# Designing an antibody Fv against a bacterial GTP-binding protein

Target (residues written without a prefix): MIEKHDLHHEFPEYYDRIHELKTHDSHFARLFEEYHDLNREILRIEEGIENTTDEYLEELKKKRLLHKDKLYSMITNN

Starting Fv (heavy chain H: and light chain L:, each numbered sequentially): VH: EVQLVESGGSVVQPGRALRLSCAASGISISRGNTYWVRQAPGKGLEWLGVISATLDKAYYADSVKGRFTISRDNSKNTLYLQMNSLRIEDTAVYYCAKFGYSTDTEDTREEVWGQGTTVTVSS VL: QSVLTQPRSVSGSPGQSVTISCTGTSSDVQNSKAISWYQQHPGKAPKFMIYDVSKRPSGVPDRFSGSKSGNTASLIISGLQAEDEADYYCSSGFAKIQKVFGGGTQLTVL

The predicted pose of the binder on its target:
């Protein structure tokens, strides 16, 4: 199953860089896993597997975006 | 082995406060959701609230909102239930429970419950 | 708030099948995929028996099954055994911020 918003899919040009960071940087690896968990929760809600309020889903999406930006900054050596 | 152990239950007078603990082992409370349920003597299960690890935010049943607070200490792998302004109707066995998935693909769900801790509120 | 209605008690003989119903609103039952069932023996914690309407966690025998139709979810126990004598609770919605339990059903085995 291809996961929507998977970080490798979001930044395909950085595939090797993401793999390197995930393997060698424990802080990046933790943030990557948090992003993965956020994304899986959002997808379950959007697919109708889980129900929630619109407000909770919106908070999840905002946090996913913030994590994505932080990971992107680390990928690009900011 | 995955285990949840509640503690802190005791006999207290109305109006007092009490803090319950839910210590987890073999599973991390820093991920997924962990919640509290109570069961009054001879009664059914009542959901009390949950902490969302994802948002680091607690949500409560209307019956306890404003009196009960859920928190956690990830370094101790422990969930807490702070109960203020206790009433006779808060007398119950208190359980913590943790919901999770067995794989990243969401193929199988698991839910672990502790054995409970007893709170008695009486004058 | 949401209410899930279960019969107060059901009974059956060893080897027979019993069905425990759980009736609620369309939002709690008909439109929910997150319906669970719990078994509770006296003095014990609830045990997770059925999730997502009809799926079994590891270690739950296949004689326990779940279904729903309209606003009613059902737990079906076939090949009834003495150890099945317990209280059974349905629940709906674990959408991270809310969950409701039914009132519970006491199952008596002959």
């Amino acid at each position: 199953m291809i996961e929507k918003h998977d970080l490798h899919h979001e930044f395909p040009e950085y595939y090797d860089r993401i793999h390197e960071l995930k393997t060698h940087d424990s802080h990046f690896a933790r943030l990557f896993e948090e992003y993965h968990d956020l994304n899986r929760e959002i997808l379950r809600i959007e697919e109708g597997i889980e129900n929630t309020t619109d407000e909770y889903l919106e908070e999840l999406k905002k946090k996913r975006l913030l994590h994505k930006d932080k990971l992107y900054s680390m990928i690009t050596n900011n | 082995e995955v285990q949840l152990v509640e503690s802190g239950g005791s006999v207290v007078q109305p109006g007092r406060a009490l803090r319950l603990s839910c210590a987890a082992s073999g599973i991390s409370i820093s991920r997924g959701n962990t919640y509290w349920v109570r069961q009054a003597p001879g009664k059914g299960l009542e959901w009390l609230g949950v902490i969302s690890a994802t948002l680091d935010k607690a949500y409560y049943a209307d019956s306890v909102k404003g009196r009960f607070t859920i928190s956690r200490d990830n370094s101790k792998n422990t969930l807490y239930l702070q109960m203020n302004s206790l009433r006779i109707e808060d007398t119950a066995v208190y359980y913590c429970a943790k919901f999770g998935y067995s794989t990243d693909t969401e193929d199988t769900r698991e839910e672990v419950w502790g054995q409970g801790t007893t709170v008695t509120v009486s004058s | 708030q949401s209410v899930l209605t279960q019969p107060r008690s059901v009974s059956g003989s060893p080897g027979q099948s019993v069905t425990i119903s759980c009736t609620g609103t369309s939002s709690d039952v008909q439109n929910s995929k997150a319906i669970s069932w719990y078994q509770q023996h006296p003095g014990k914690a609830p045990k997770f028996m059925i999730y997502d309407v009809s799926k079994r966690p590891s270690g739950v025998p296949d004689r326990f099954s779940g279904s729903k139709s309209g606003n009613t979810a059902s737990l079906i126990i076939s090949g009834l055994q003495a150890e099945d004598e317990a209280d059974y609770y349905c629940s709906s919605g674990f959408a991270k911020i809310q969950k409701v339990f039914g009132g519970g059903t006491q199952l008596t085995v002959l």

Every structure and outcome here comes from computation, not from measurement.

## 1. H:Ser52

Problem: Does swapping H:serine 52 to phenylalanine improve predicted binding over the starting design, our first reference?

Solution: Yes, a predicted improvement. In CDR-H2, H:Ser52 hydrogen-bonds to Tyr56 and rests against it. Phenylalanine gives up that bond but covers both Tyr56 and the target's loop residue Thr52. Nearby, H:Leu55 gains a backbone hydrogen bond to Tyr56, H:Lys57 trades its Glu59 salt bridge for packing on Tyr56, and H:Tyr59 reaches Thr53. Broader packing seems to outweigh the lost polar contacts. This mutant becomes the reference.

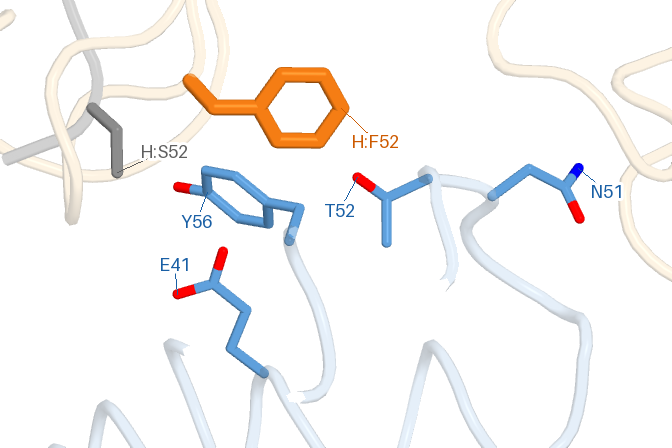
H:serine 52 to phenylalanine near Thr52 and Tyr56, with the old side chain gray, the new one orange and target residues blue. In every panel, a dashed line is a polar contact in that particular model; the discussion ignores those that don't recur across predictions.

## 2. H:Asp107, H:Arg109, L:Ala95 and L:Lys96

Problem: What are H:aspartate 107 to glycine, H:arginine 109 to isoleucine, L:alanine 95 to leucine and L:lysine 96 to arginine together likely to do to binding?

Solution: Likely diminish it greatly, by prediction. Isoleucine cannot replace the hydrogen bond from H:Arg109 to the Ile49 backbone, and L:Asp52 loses its packing on Ile49. The new side chains at most graze the target. A looser hold on the loop may explain the drop, though no swap is isolated.

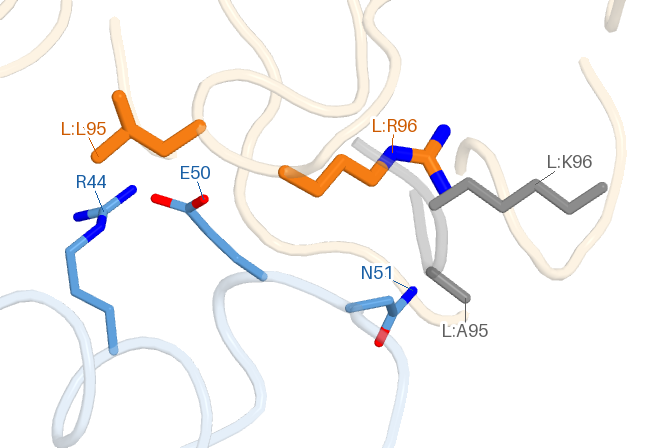
L:lysine 96 to arginine and L:alanine 95 to leucine near Arg44, Glu50 and Asn51, with the old binder laid onto the new pose.

## 3. H:Phe52, H:Thr105, H:Glu106 and L:Phe94

Problem: Can a mutant combining H:phenylalanine 52 to threonine, H:threonine 105 to aspartate, H:glutamate 106 to proline and L:phenylalanine 94 to lysine out-bind the reference?

Solution: No, it is predicted to fall far short, with no reliable docking. The swaps remove the ring covering Thr52 and Tyr56 and alter residues making backbone hydrogen bonds to Arg40 (H:Thr105) and Asn51 (L:Phe94). Proline may also constrain CDR-H3. Any of these could contribute.

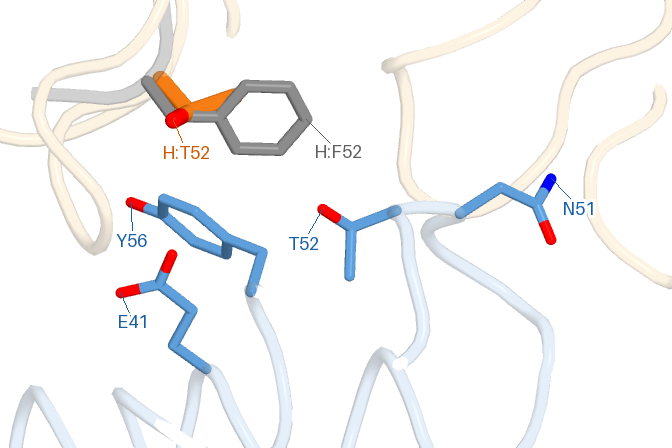
H:phenylalanine 52 to threonine near Thr52 and Tyr56, with the mutant laid onto the reference pose.

## 4. H:Thr54

Problem: Would H:threonine 54 to valine tighten or loosen the modelled grip?

Solution: Loosen it sharply. In the reference, H:Thr54 hydrogen-bonds to Glu41, packs against Leu60 and makes a backbone hydrogen bond with Lys63, linking both target helices. Valine is similar in shape but has a methyl in place of the hydroxyl, and the mutant finds no dependable pose. The bond to Glu41 therefore looks important.

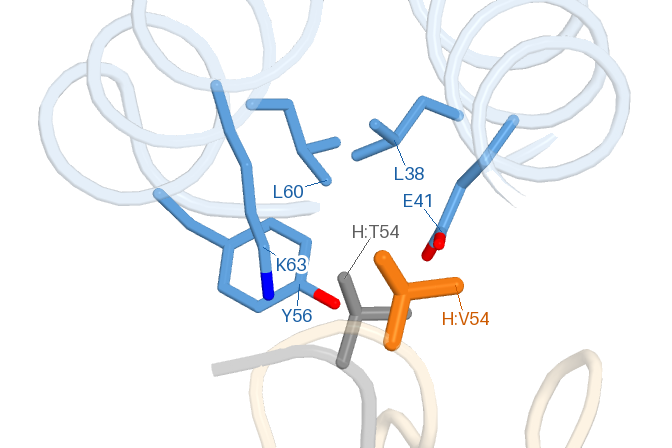
H:threonine 54 to valine among Glu41, Leu60 and Lys63.

## 5. H:Arg109

Problem: Does H:arginine 109 to lysine improve predicted binding?

Solution: No; it is about the same. Both long, positive side chains donate a hydrogen bond from CDR-H3 to the Ile49 backbone, so either seems to serve. The reference keeps arginine.

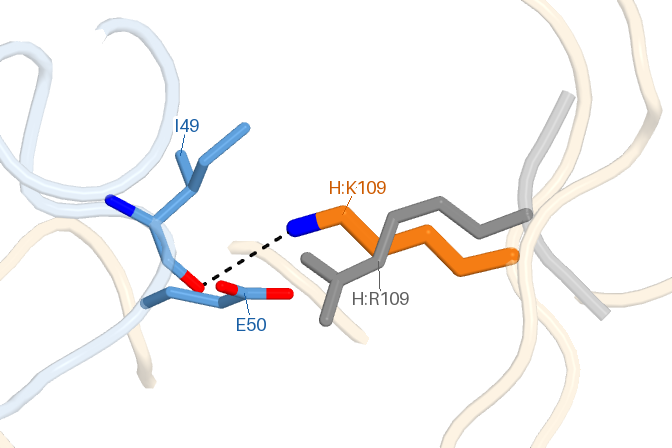
H:arginine 109 to lysine beside Ile49 and Glu50.

## 6. H:Asp107

Problem: What is H:aspartate 107 to glutamate likely to do to binding?

Solution: Likely nothing, the prediction says. Neither acid holds a steady contact with the target, so the extra length apparently has nothing to act on. Aspartate stays.

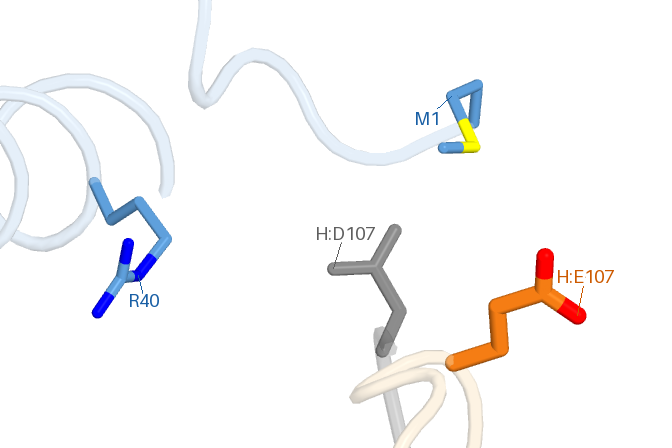
H:aspartate 107 to glutamate, shown with Met1 and Arg40.

## 7. L:Ala34

Problem: Can the L:alanine 34 to serine mutant out-bind the reference?

Solution: No, it roughly ties in the prediction. This CDR-L1 position exchanges packing on Ile49 for a hydrogen bond to Asn51, which looks like an even trade. The swap is not kept.

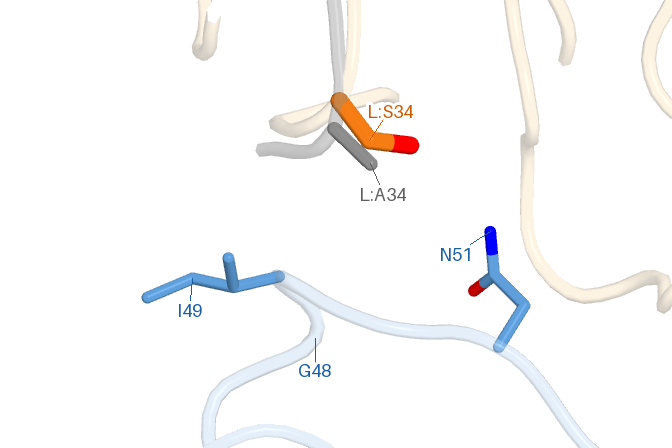
L:alanine 34 to serine beside Gly48, Ile49 and Asn51.

## 8. H:Tyr59

Problem: Would H:tyrosine 59 to asparagine tighten or loosen the modelled grip?

Solution: Loosen it greatly. The tyrosine lies against Thr53 at the end of the target loop. Asparagine is shorter and lacks that broad, flat surface, which may be why the complex can no longer be placed with confidence.

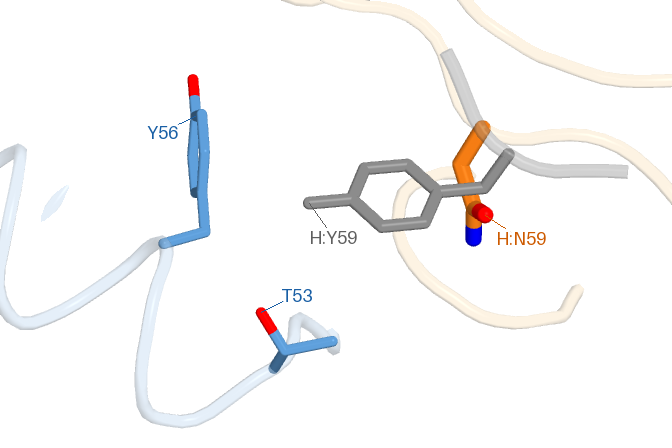
H:tyrosine 59 to asparagine near Thr53 and Tyr56.

## 9. H:Tyr101

Problem: Does H:tyrosine 101 to glutamate improve predicted binding?

Solution: No, a predicted regression. This CDR-H3 tyrosine both packs against Arg44 and hydrogen-bonds to it. Glutamate could in principle form a salt bridge, yet only brushes the arginine. Opposite charge alone seems a poor substitute for a well-placed ring.

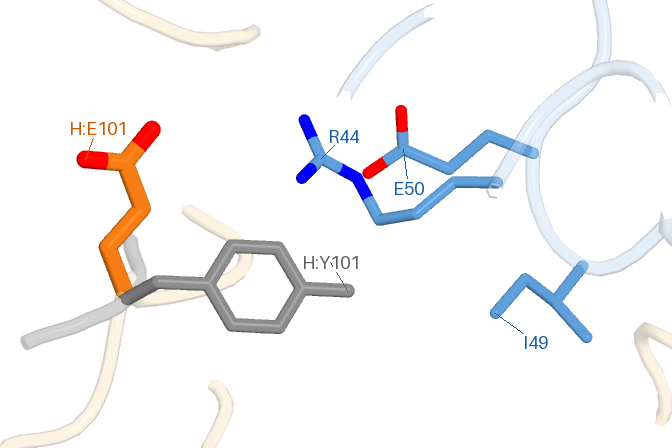
H:tyrosine 101 to glutamate near Arg44, Ile49 and Glu50.

## 10. H:Phe52, H:Thr54, L:Ala34 and L:Phe94

Problem: What are H:phenylalanine 52 to serine, H:threonine 54 to phenylalanine, L:alanine 34 to serine and L:phenylalanine 94 to asparagine together likely to do to binding?

Solution: Likely diminish it severely, as no convincing complex is predicted. The ring on Tyr56 and the hydroxyl serving Glu41 both disappear, and L:Phe94, whose backbone bonds to Asn51, is replaced. L:Ser34 was neutral alone, so suspicion falls on the other swaps without singling one out.

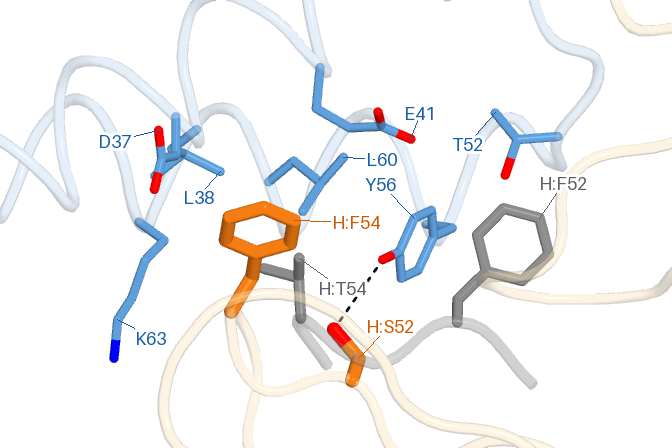
H:threonine 54 to phenylalanine and H:phenylalanine 52 to serine near Glu41, Thr52, Tyr56 and Leu60.

## 11. L:Ile97

Problem: Can the L:isoleucine 97 to asparagine mutant out-bind the reference?

Solution: No, it falls far short in the prediction. L:Ile97, in CDR-L3, presses against Thr52. With a polar amide of similar size there, no trustworthy pose emerges, suggesting that this contact needs nonpolar surface.

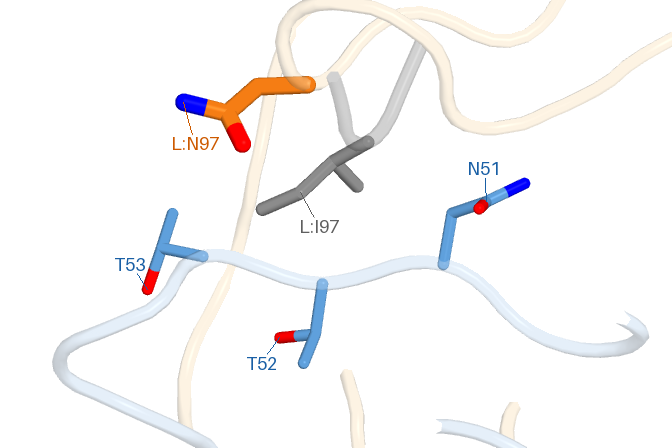
L:isoleucine 97 to asparagine near Asn51, Thr52 and Thr53, with the mutant laid onto the reference pose.

## 12. H:Gly32, L:Ala34, L:Asp52 and L:Gly93

Problem: Would H:glycine 32 to tyrosine, L:alanine 34 to leucine, L:aspartate 52 to glutamine and L:glycine 93 to histidine together tighten or loosen the modelled grip?

Solution: Tighten it. Where L:Ala34 touches only Ile49, leucine spreads across Gly48, Ile49, Glu50 and Asn51. L:Gln52 keeps the packing on Ile49 while removing a negative charge near an acidic stretch. L:His93 packs against Asn51 in place of glycine's backbone hydrogen bond, and L:Lys96 gains a backbone bond to that residue. H:Tyr32 makes no steady contact.

Fuller coverage of the loop plausibly outweighs losing the H:Arg31 salt bridge to Asp37 and the H:Tyr101 hydrogen bond to Arg44, but no single swap can be credited. All four carry forward in the new reference.

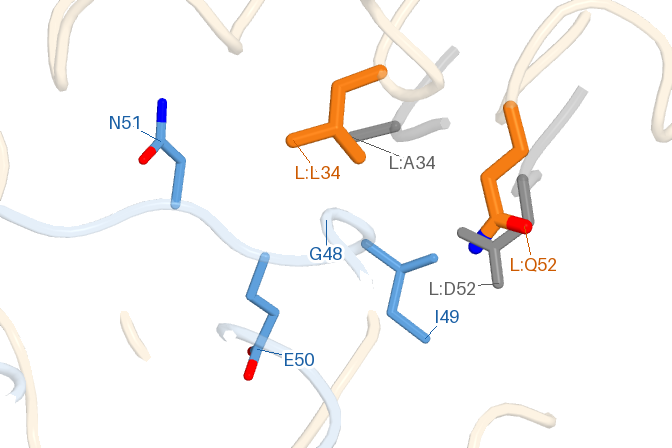
L:alanine 34 to leucine and L:aspartate 52 to glutamine along Gly48, Ile49, Glu50 and Asn51.

## 13. H:Thr103, L:Lys33, L:Leu34 and L:Lys96

Problem: Does combining H:threonine 103 to histidine, L:lysine 33 to glutamine, L:leucine 34 to glutamine and L:lysine 96 to asparagine improve predicted binding?

Solution: No, a large predicted regression, with no credible pose. In the reference, L:Lys33 hydrogen-bonds to the Glu47 backbone, L:Leu34 covers the loop and L:Lys96 makes a backbone bond to Asn51, while H:Thr103 only skims Asp37 and Glu41. Losing nonpolar cover and two positive charges near Glu47 and Glu50 may be the combined cause.

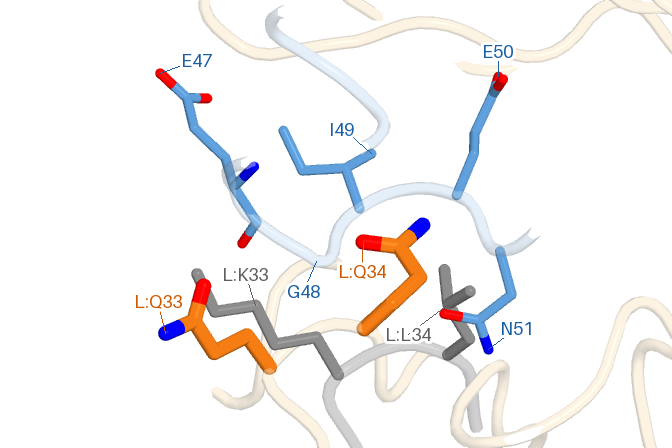
L:leucine 34 to glutamine and L:lysine 33 to glutamine beside the stretch from Glu47 to Asn51.

## 14. H:Phe52

Problem: What is H:phenylalanine 52 to serine, on its own, likely to do to binding?

Solution: Likely diminish it greatly; the predicted docking becomes unreliable. Serine cannot span Thr52 and Tyr56 as the ring does. The starting design does dock with serine here, so the ring's value appears to depend partly on the rest of the binder.

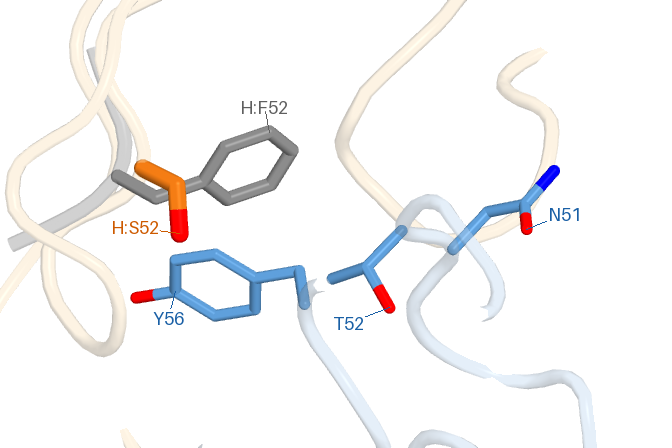
H:phenylalanine 52 to serine near Thr52 and Tyr56, with the mutant laid onto the reference pose.

## 15. H:Leu55, H:Tyr101, L:Leu34 and L:Lys96

Problem: Can a mutant with H:leucine 55 to threonine, H:tyrosine 101 to phenylalanine, L:leucine 34 to arginine and L:lysine 96 to phenylalanine out-bind the reference?

Solution: No, it is predicted to fall far short and has no settled pose. Threonine offers less surface where H:Leu55 lies across Tyr56, Glu59 and Leu60, and arginine puts a long, charged group where L:Leu34 fits the loop. H:Tyr101, now against Arg44, Ile49 and Glu50, loses its hydroxyl, and the residue bonding to Asn51 changes too. Their effects cannot be separated.

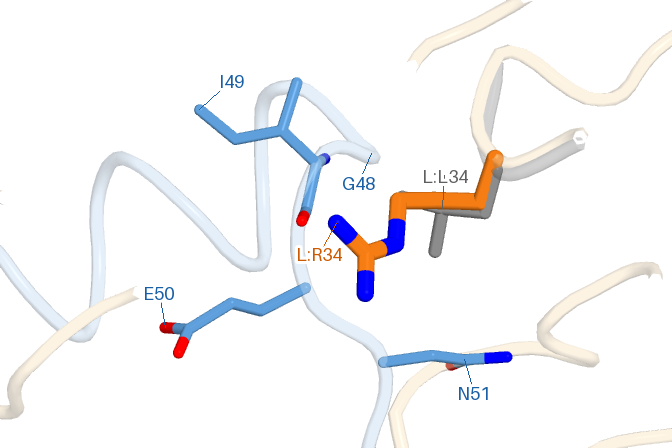
L:leucine 34 to arginine beside the stretch from Gly48 to Asn51, with the mutant laid onto the reference pose.

## 16. H:Glu106, H:Glu111, L:Leu34 and L:Ile97

Problem: Would H:glutamate 106 to proline, H:glutamate 111 to glycine, L:leucine 34 to serine and L:isoleucine 97 to phenylalanine together tighten or loosen the modelled grip?

Solution: Loosen it greatly. Proline forfeits the salt bridge and packing with Arg40, L:Ser34 hardly reaches Ile49, and L:Phe97 keeps Thr53 but loses Thr52. The L:Lys96 bond to Asn51 also goes; H:111 has no steady contact either way. Gains elsewhere, including the H:Arg31 salt bridge to Asp37, apparently cannot offset these combined losses.

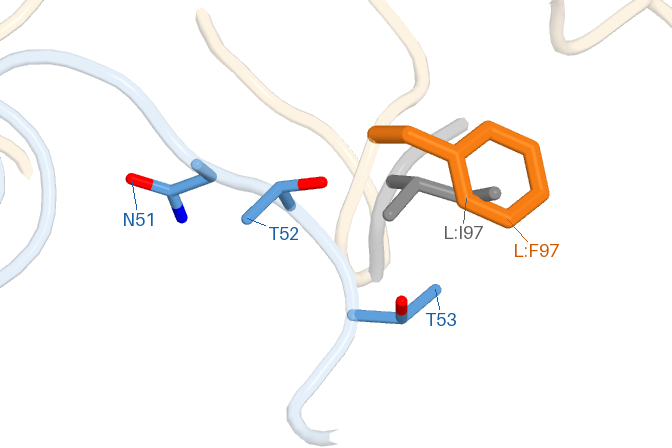
L:isoleucine 97 to phenylalanine near Asn51, Thr52 and Thr53.

## 17. H:Thr103

Problem: Does H:threonine 103 to proline improve predicted binding?

Solution: No; it is neither clearly better nor worse. Proline turns a glancing contact into packing on Asp37, and H:Arg31 regains its salt bridge there. The contacts do not explain why this brings no gain. Threonine stays.

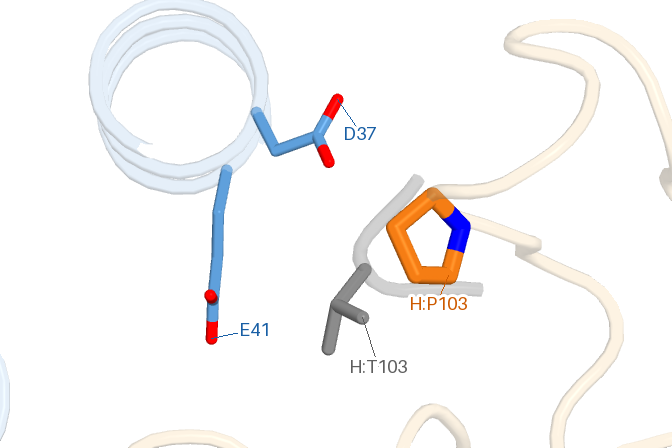
H:threonine 103 to proline beside Asp37 and Glu41.

## 18. H:Tyr59

Problem: What is H:tyrosine 59 to arginine likely to do to binding?

Solution: Likely diminish it sharply, with no firm pose predicted. Arginine has ample length but is flexible and charged. Taken with the asparagine mutant, this suggests that packing on Thr53 benefits from the aromatic ring itself.

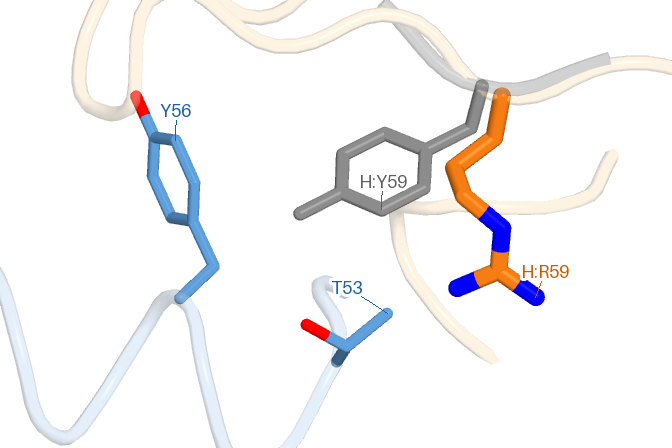
H:tyrosine 59 to arginine near Thr53 and Tyr56, with the mutant laid onto the reference pose.

## What the predictions favor

The best design is mutant 12, carrying H:Tyr32, H:Phe52, L:Leu34, L:Gln52 and L:His93. It is predicted to bind far better than the start, and its modelled interface is moderately confident.

Final sequence: VH: EVQLVESGGSVVQPGRALRLSCAASGISISRYNTYWVRQAPGKGLEWLGVIFATLDKAYYADSVKGRFTISRDNSKNTLYLQMNSLRIEDTAVYYCAKFGYSTDTEDTREEVWGQGTTVTVSS VL: QSVLTQPRSVSGSPGQSVTISCTGTSSDVQNSKLISWYQQHPGKAPKFMIYQVSKRPSGVPDRFSGSKSGNTASLIISGLQAEDEADYYCSSHFAKIQKVFGGGTQLTVL

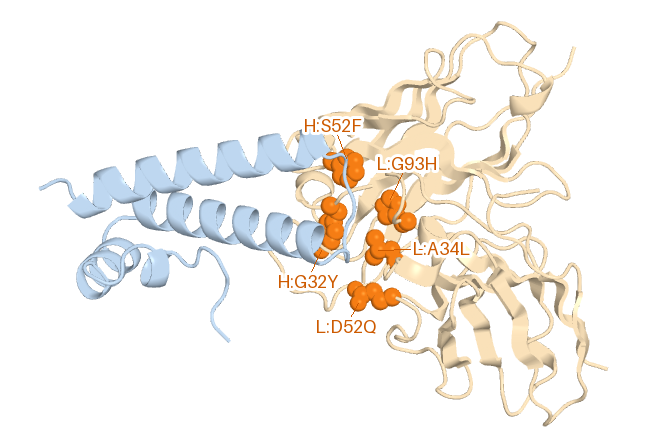
The whole final complex, with the target pale blue, the binder pale orange and side chains that differ from the start as orange spheres.

The predictions favor close packing over the target's loop from Gly48 to Thr53 and the adjoining Tyr56. Single swaps support aromatic rings at H:52 (on Thr52 and Tyr56), H:59 (on Thr53) and H:101 (on Arg44), a nonpolar side chain at L:97, and threonine's hydroxyl at H:54 for Glu41.

Combined swaps give less direct support to L:Leu34, L:Gln52 and L:His93 around the loop, H:Leu55 on the Tyr56 helix, and H:Glu106 opposite Arg40. Conservative swaps at H:107 and H:109, and proline at H:103, make little predicted difference.

The changes to avoid are replacing those rings with small or charged side chains, making L:97 polar and removing the H:54 hydroxyl. An added salt bridge or hydrogen bond does not by itself ensure better predicted binding.